Target: effector-associated constant component EACC1, from Luteipulveratus sp. YIM 133132 (possibly one domain of it): MEPTPIQLTIVPGSNRYDEDDERWYGQVAGLRTELASQVGLAPPSPGPPGTKGLLDETIVALGTSGAITATVEIVRMFLARDRTRTVDLVWTDAQGQERRFHATADNASDDTLTPVVESIAKQVASS
Starting binder, a 64-residue minibinder: DSFYEFIRNEENFERLMSILFAIYFALREYRERNGGGDDEFIEEAERFLLKLMFDIVRLRRRSQ

Computed backbone of the complex, before any changes:
């Protein structure tokens, strides 16, 4: 009776900082730390070849309603703190198709993120 | 105070969230199956449940 967790890839971006800027690195590390603490983590780097420090993305395994909601809230708060921040949320749906949602401060409200939460939660419940 | 301690327990938190989502999906299914029927009360209940779920997560995050 254990549902199969969904792997959600979280890719932060900035309209202001280059990806190797130390100020941006700190912000990304903060996001990763919150996800690790609240959701249970993707370990540091799954080890893609030529890993450059794992700053580009974080992967979480979402197997519960609480984990899904907490992840989305963490992303929303990350976006709310700096309007130049973006996040891409990427997962594979039940039909095997890659789904992507580009989140920004302008579209990261509870109302806008609800369909993402619904889609992932329904998929976890039905797997 | 005791609700706060209740949701600090991970099993309790996940059970509560699962129940709230189950109710939400039941309301969504009813509304979709019946063409919505212009039932604004059910739509408002759906919004309330989602807001409640996010509020519970926010409360739990403050505790950590």
């Amino acid at each position: 009776m254990e549902p199969t967790p969904i792997q959600l890839t979280i890719v932060p971006g900035s309209n202001r900082y280059d990806e190797d800027d130390e100020r941006w690195y700190g912000q990304v590390a903060g996001l990763r730390t919150e996800l690790a603490s609240q959701v249970g983590l993707a370990p540091p780097s799954p080890g893609p070849p030529g890993t450059k420090g794992l700053l580009d993305e974080t992967i979480v395994a979402l197997g519960t309603s609480g984990a899904i909601t907490a992840t989305v809230e963490i992303v929303r708060m990350f976006l709310a703190r700096d309007r130049t921040r973006t996040v891409d949320l990427v997962w594979t749906d039940a039909q095997g198709q890659e789904r992507r949602f580009h989140a920004t401060a302008d579209n990261a409200s509870d109302d806008t993120l609800t369909p993402v939460v619904e889609s992932i939660a329904k998929q976890v419940a039905s797997s | 105070d005791s609700f706060y301690e209740f949701i600090r327990n991970e099993e309790n938190f996940e059970r509560l969230m699962s129940i709230l989502f189950a109710i939400y999906f039941a309301l969504r299914e009813y509304r979709e199956r019946n063409g919505g029927g212009d039932d604004e009360f059910i739509e408002e209940a759906e919004r309330f449940l989602l807001k409640l779920m996010f509020d519970i997560v926010r409360l739990r995050r403050r505790s950590q």

Every structure and every effect described here is a model's prediction; none has been tested in the laboratory.

### Variant 1: helix 2 and helix 3

Q: On the binder, E14 sits on helix 2 and L50, F54 and V57 on helix 3. What does E14Q + L50M + F54L + V57D do?

A: It ranks lower than the starting design, which remains the current lead. In the lead, E14 hydrogen-bonds to the target's T64 and to the backbone of G66, L50 rests on T114, F54 covers T69, V72 and E73, and V57 touches T69, A70 and E73. The variant has no reliably modelled pose, so its new contacts can't be read. One likely factor is V57D, which sets an acid near the target's acidic E73, though the four mutations can't be separated.

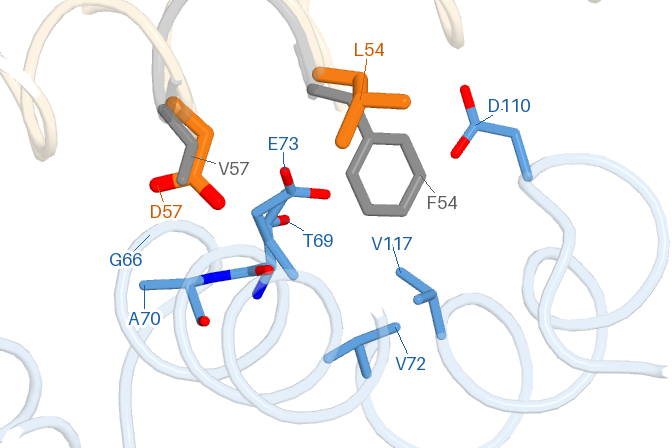
Close-up of F54L and V57D, laid onto the earlier design's pose, with the old side chains in gray, the new ones in orange and target residues G66, T69, A70, V72, E73, D110 and V117 in blue. Each close-up shows one of several predicted models, with close polar atoms joined by dashes; a bond that most other predictions lack is treated as absent in the text.

### Variant 2: two positions on helix 3

Q: V57T + R61N makes one helix 3 side chain more polar and strips the charge from another. Does the binder gain?

A: No, this pair is expected to hurt, and the current lead stays. There, V57 packs against the target's T69, A70 and E73, while R61 forms a salt bridge with E34 but also lies near the like-charged R81. The model gives no dependable pose for the variant. Losing the charge pairing with E34 may contribute, but so may the more polar T57.

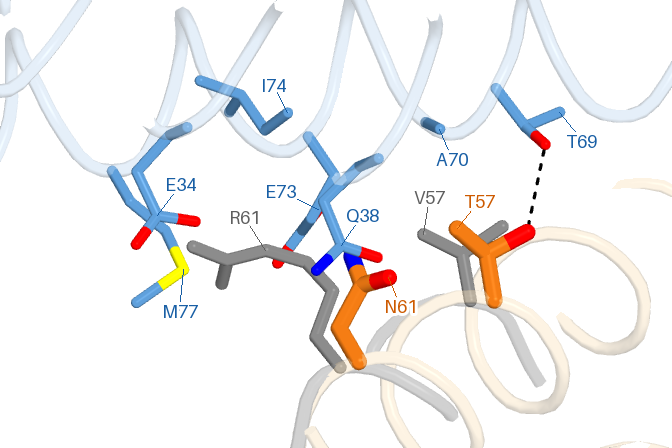
Close-up of V57T and R61N with target residues E34, Q38, T69, A70, E73, I74 and M77.

### Variant 3: smaller side chains on helix 3

Q: What if F54S + V57A trims two neighboring hydrophobic residues?

A: Predicted affinity falls sharply, and the lead is unchanged. F54 and V57 together cover the target's T69, A70, V72 and E73 in the lead. Serine and alanine are much smaller, so the probable cause is lost hydrophobic contact. The prediction for the variant is too uncertain to show what remains, or which mutation matters more.

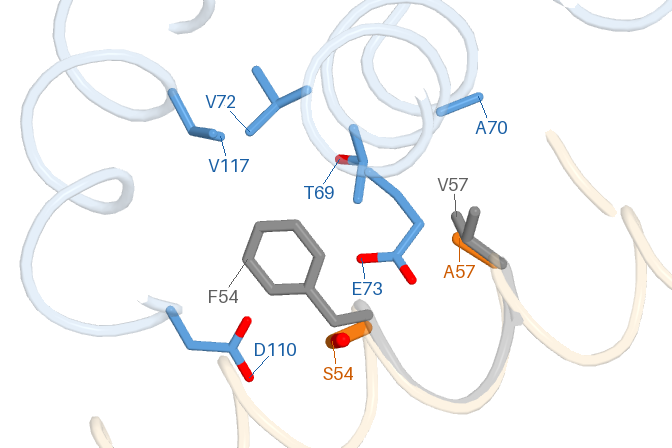
Close-up of F54S and V57A, laid onto the earlier design's pose, with target residues T69, A70, V72, E73, D110 and V117.

### Variant 4: one position on each helix

Q: F25Q, on helix 2, replaces an aromatic ring with an amide; R58N, on helix 3, removes a positive charge. How does F25Q + R58N fare?

A: It scores far below the current lead, which is kept. F25 lies against the target's A121 and K122, and R58 forms salt bridges with E73 and D110, despite having the like-charged R76 close by. Asparagine can't replace those charge pairings, which may explain part of the drop. Glutamine's share is unknown, as no trustworthy pose emerges.

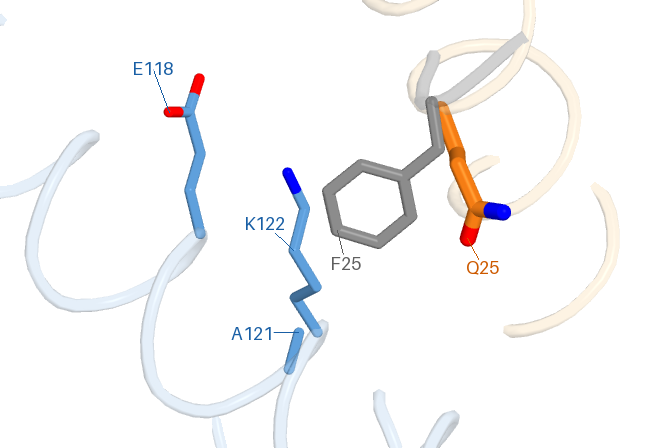
Close-up of F25Q, laid onto the earlier design's pose, with target residues E118, A121 and K122.

### Variant 5: two positions on each helix

Q: F13Y + F25T on helix 2 joins F54M + R58H on helix 3. Can the interface absorb all four?

A: The combination is predicted to be severely damaging, so the lead carries on. Three phenylalanines change at once: F13, which touches the target's G66; F25, on A121 and K122; and F54, on T69, V72 and E73. R58 loses its arginine too, and with it a dependable positive charge facing E73 and D110. Reduced hydrophobic and charge contact is a reasonable guess, but the pose is unresolved and no single mutation can be blamed.

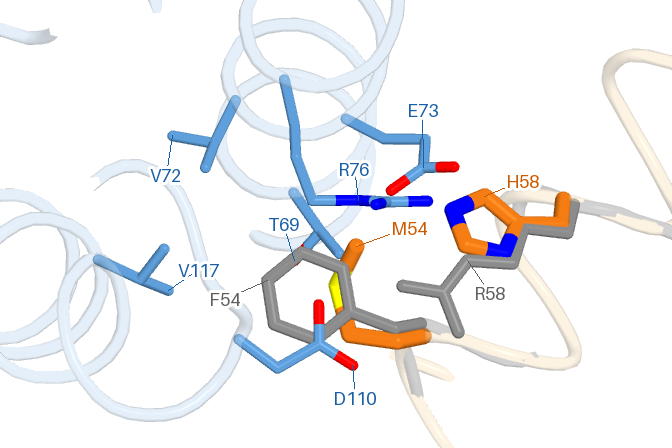
Close-up of F54M and R58H, laid onto the earlier design's pose, with target residues T69, V72, E73, R76, D110 and V117.

### Variant 6: a proline among the changes

Q: E14P + F21M falls on helix 2 and L50A + R58Y on helix 3. What follows?

A: The variant ranks far lower, and the current lead holds. Before the change, E14 bonds to the target's T64 and G66, F21 sits on S65, V117 and A121, L50 meets T114, and R58 pairs with E73 and D110. Proline generally fits poorly inside a helix, a plausible source of trouble at position 14. The other three changes may matter just as much, and the model offers no firm pose to judge by.

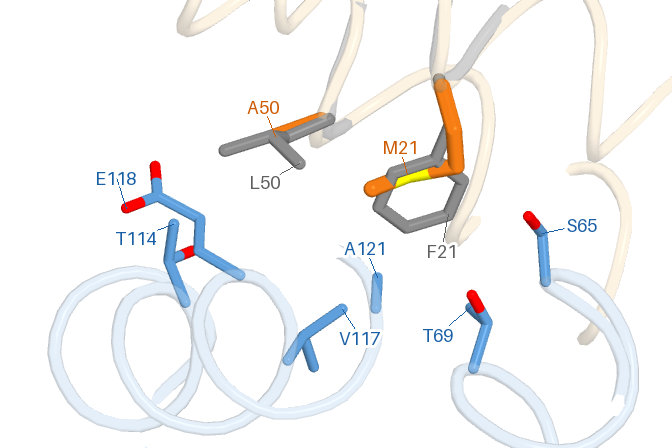
Close-up of F21M and L50A, laid onto the earlier design's pose, with target residues S65, T69, T114, V117, E118 and A121.

### Variant 7: three phenylalanines and an acid

Q: E14Q + F21V + F25N on helix 2 and F54V on helix 3 remove three aromatic rings and one negative charge. Better or worse?

A: Much worse by prediction; the lead doesn't change. F21, F25 and F54 supply hydrophobic contact to separate patches of the target, around V117, A121 and V72 respectively, and their replacements are all smaller. That shrinkage probably weakens the interface, although E14Q is mixed in and the variant's own contacts can't be modelled with confidence.

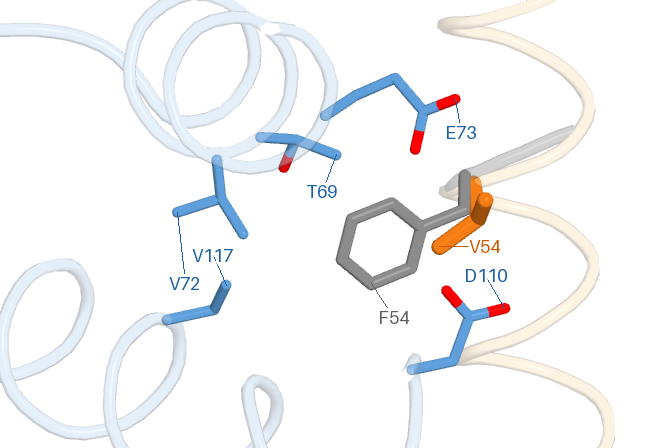
Close-up of F54V, laid onto the earlier design's pose, with target residues T69, V72, E73, D110 and V117.

### Variant 8: R61 alone

Q: R61I swaps a charged helix 3 side chain for a hydrophobic one. Is giving up the charge worthwhile?

A: Yes, predicted affinity rises, and R61I becomes part of the current lead. The arginine's salt bridge with the target's E34 disappears, but so does its unfavorable closeness to R81. I61 now packs against Q38 instead. Relief from like-charge repulsion, plus the new contact, may outweigh the lost pairing. With only one mutation here, the gain belongs to R61I.

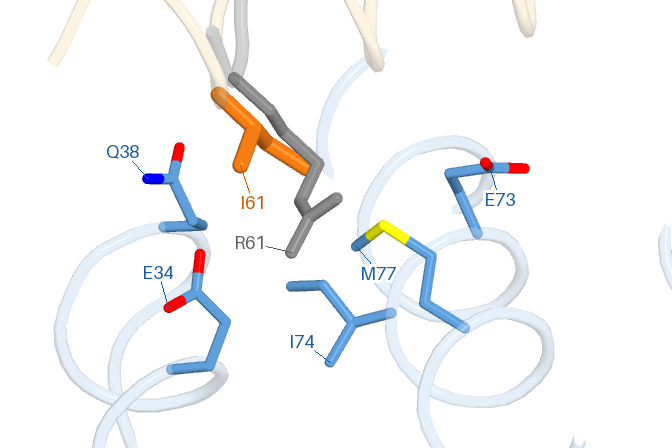
Close-up of R61I with target residues E34, Q38, E73, I74 and M77.

### Variant 9: four positions on helix 2

Q: E10K + E14D + M17Q + R28K reverses one charge, shortens an acid, makes one residue polar and exchanges one base for another. Does the set pay off?

A: It scores above the lead and replaces it, carrying all four mutations forward. D14 keeps its hydrogen bond to the target's T64 but loses the one to G66's backbone. Q17 still packs on S65 and G66, trading contact with T69 for a hydrogen bond to it. K28 preserves the salt bridge with E118, while K10 only grazes T64. Elsewhere, F21 reaches T69 and R60 bonds to Q38. Q17's polarity suits T69, but the gain can't be assigned to any one change.

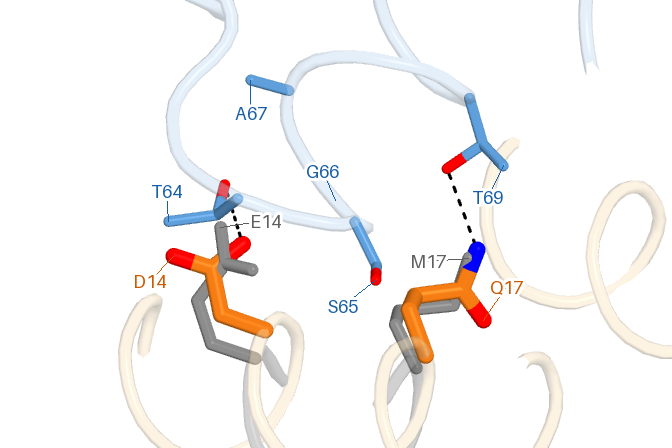
Close-up of M17Q and E14D with target residues T64, S65, G66, A67 and T69.

### Variant 10: leucine at 25, proline at 57

Q: F25L keeps helix 2 hydrophobic but drops a ring; V57P puts a proline in helix 3. What is the result of F25L + V57P?

A: It is expected to hurt, and the lead stays put. L25 touches only the target's K122, where F25 also reached E118 and A121. P57 keeps the valine's contacts with T69, A70 and E73. F21 loses S65, T69 and V117, while F13 gains A70 and F54 gains D110 and V117. The smaller side chain at 25 may account for some of the loss, but the proline can't be cleared.

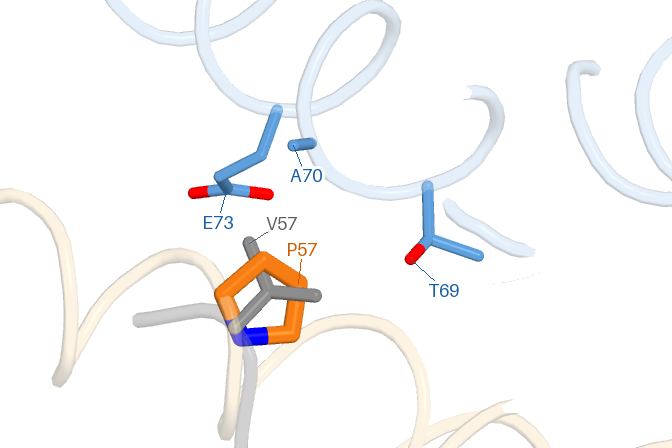
Close-up of V57P with target residues T69, A70 and E73.

### Variant 11: two rings on helix 2

Q: F13V + F25L exchanges two aromatic residues for smaller hydrophobic ones. Is hydrophobicity enough?

A: Apparently not: the pair ranks far lower, leaving the lead as it was. V13 has no lasting contact with the target, whereas F13 packs on G66. L25 again keeps only K122. D14 also loses T64, and new contacts from M53 to T69 and F54 to V117 don't compensate. Reduced side-chain size is the likely thread, with the two mutations' shares unknown.

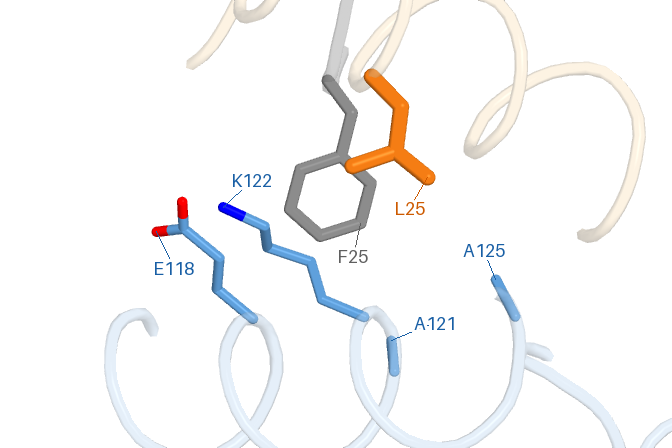
Close-up of F25L with target residues E118, A121, K122 and A125.

### Variant 12: a charge reversal on helix 3

Q: F13M on helix 2 is combined with F54Y + R58D + R60F on helix 3. Where does this land?

A: Far below the current lead, which survives. R58 pairs with the target's acidic E73 and D110, so an aspartate there would probably meet repulsion. R60F also removes the side chain that hydrogen-bonds to Q38, and both F13 and F54 change. The pose is too doubtful to divide the loss among them.

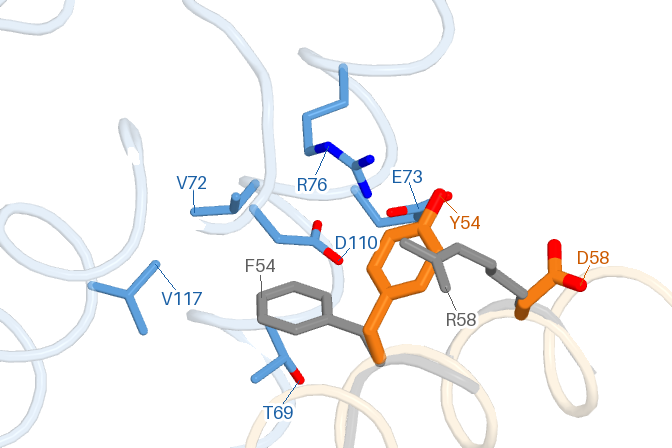
Close-up of F54Y and R58D, laid onto the earlier design's pose, with target residues T69, V72, E73, R76, D110 and V117.

### Variant 13: mostly helix 2

Q: Q17E + Y24P + K28R changes helix 2, and F54Y changes helix 3. Is the set tolerated?

A: No, it is predicted to be highly damaging, and the lead remains. Q17 contacts the target's S65, G66 and T69; Y24 both packs on and hydrogen-bonds to E118; K28 pairs with E118 as well. Y24P removes an aromatic side chain and puts a proline within a helix, a probable handicap. Still, the mutations arrive together and no confident structure separates them.

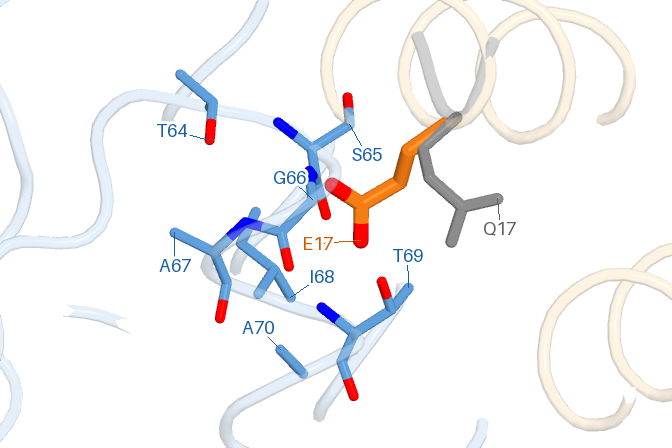
Close-up of Q17E, laid onto the earlier design's pose, with target residues T64, S65, G66, A67, I68, T69 and A70.

### Variant 14: S18 alone

Q: S18I puts a bulkier, hydrophobic residue on helix 2. Does the extra bulk help?

A: It ranks lower, so serine is retained. Both S18 and I18 make only marginal contact with the target's S65, so the isoleucine adds nothing there. Meanwhile, the neighboring D14 loses its contact and hydrogen bond with T64. The added bulk may disturb that area, but the contacts alone don't prove it.

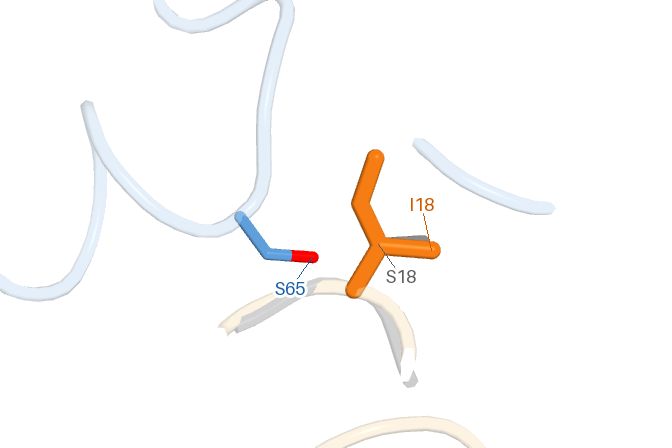
Close-up of S18I with target residue S65.

### Variant 15: two arginines on helix 3

Q: R58K keeps a positive charge and R60L removes one. What does R58K + R60L do?

A: Predicted affinity falls, and the lead is kept. K58 still packs on the target's E73 but no longer forms salt bridges with E73 or D110. L60 merely brushes Q38 and can't hydrogen-bond to it through its side chain. I61 gains contact with E73, evidently not enough to offset the rest. Lost polar interactions offer a fair explanation for the pair, not for either mutation alone.

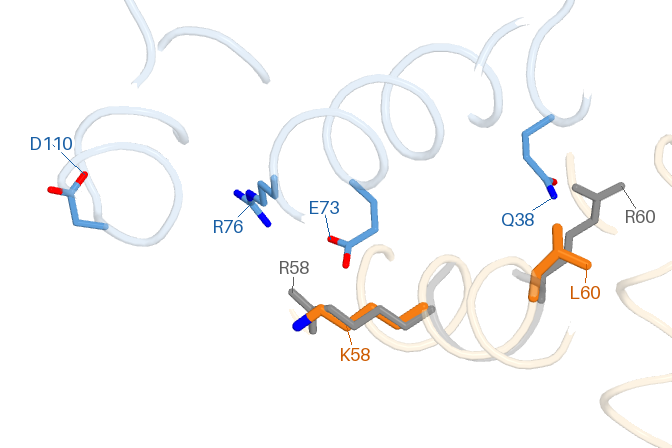
Close-up of R58K and R60L with target residues Q38, E73, R76 and D110.

### Variant 16: Q17 alone

Q: Q17K turns a neutral polar side chain on helix 2 into a positively charged one. Will the site accept it?

A: It is expected to hurt badly, and Q17 stays in the lead. The glutamine packs on the target's S65 and G66 and hydrogen-bonds to T69. Lysine brings a full charge with no acidic partner among those residues, a likely penalty. The pose can't be trusted in detail, but this drop does belong to a single mutation.

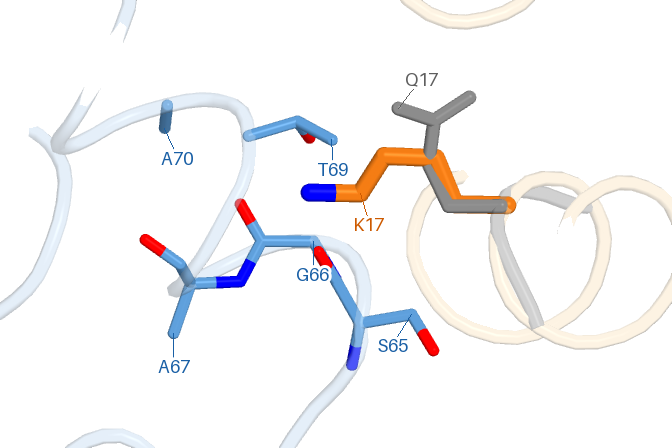
Close-up of Q17K, laid onto the earlier design's pose, with target residues S65, G66, A67, T69 and A70.

### Variant 17: two leucines on helix 2

Q: K10L replaces a charge with a hydrophobic side chain; F21L replaces an aromatic one with something smaller. What does K10L + F21L achieve?

A: It ranks far higher and becomes the current lead, with both mutations carried forward. Surprisingly, L10 has no steady target contact, and L21 touches S65, V117 and A121 only lightly, having lost T69. Other residues gain: D14 hydrogen-bonds to G66's backbone, M53 packs on T69 and R58 on M77. R58 also moves out of R76's like-charged vicinity, though it loses its salt bridge with D110. These shifts don't fully explain so large a gain, nor show which leucine drives it.

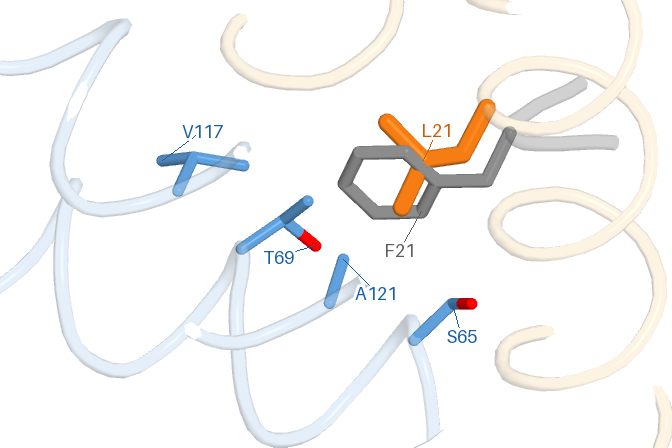
Close-up of F21L with target residues S65, T69, V117 and A121.

### Variant 18: a hydroxyl gained, a charge lost

Q: F13Y adds a hydroxyl on helix 2, and R58L removes a charge on helix 3. Does F13Y + R58L improve matters?

A: It scores below the lead, which stands. Y13 keeps its packing on the target's G66 and gains hydrogen bonds to G66's backbone and to T69. L58 still packs on E73 and M77, but the salt bridge with E73 is gone. That lost charge pairing may outweigh the tyrosine's new bonds, though the two effects aren't isolated.

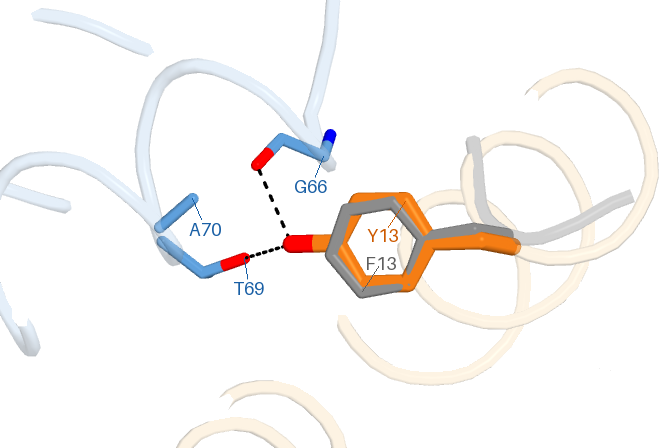
Close-up of F13Y with target residues G66, T69 and A70.

### The best design and what it teaches

The overall best is the lead from variant 17, which is predicted to rank far above the start. It carries E10L + E14D + M17Q + F21L + R28K + R61I: DSFYEFIRNLENFDRLQSILLAIYFALKEYRERNGGGDDEFIEEAERFLLKLMFDIVRLRIRSQ

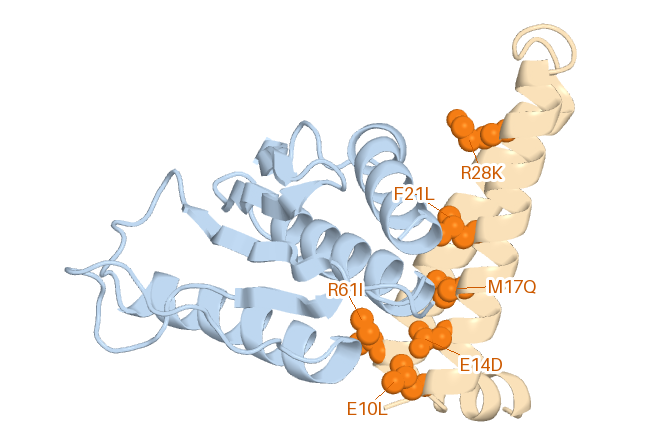
The whole final complex, with the target in pale blue, the binder in pale orange and the side chains that differ from the start as orange spheres.

What does this target want from a binder? On helix 2, the predictions favor aromatic F13 by G66 and F25 along E118, A121 and K122; every replacement tried at either position sits in a losing variant, though never alone. They favor a short acid at 14 for T64 and G66, neutral Q17 for S65, G66 and T69, and Y24 with a basic residue at 28 facing E118. Leucine at 21 belongs to the best design, but its own share is unproven.

On helix 3, they favor hydrophobic L50, F54 and V57 against T114 and the T69 to E73 stretch, R58 opposite acidic E73, R60 bonding to Q38, and I61 beside Q38 and M77.

The clearest single-mutation lessons are to choose isoleucine over arginine at 61, avoid lysine at 17 and avoid isoleucine at 18. With less certainty, because the mutations came in groups, the predictions also advise against shrinking F25 or F54, removing R58's charge, or placing an acid near E73.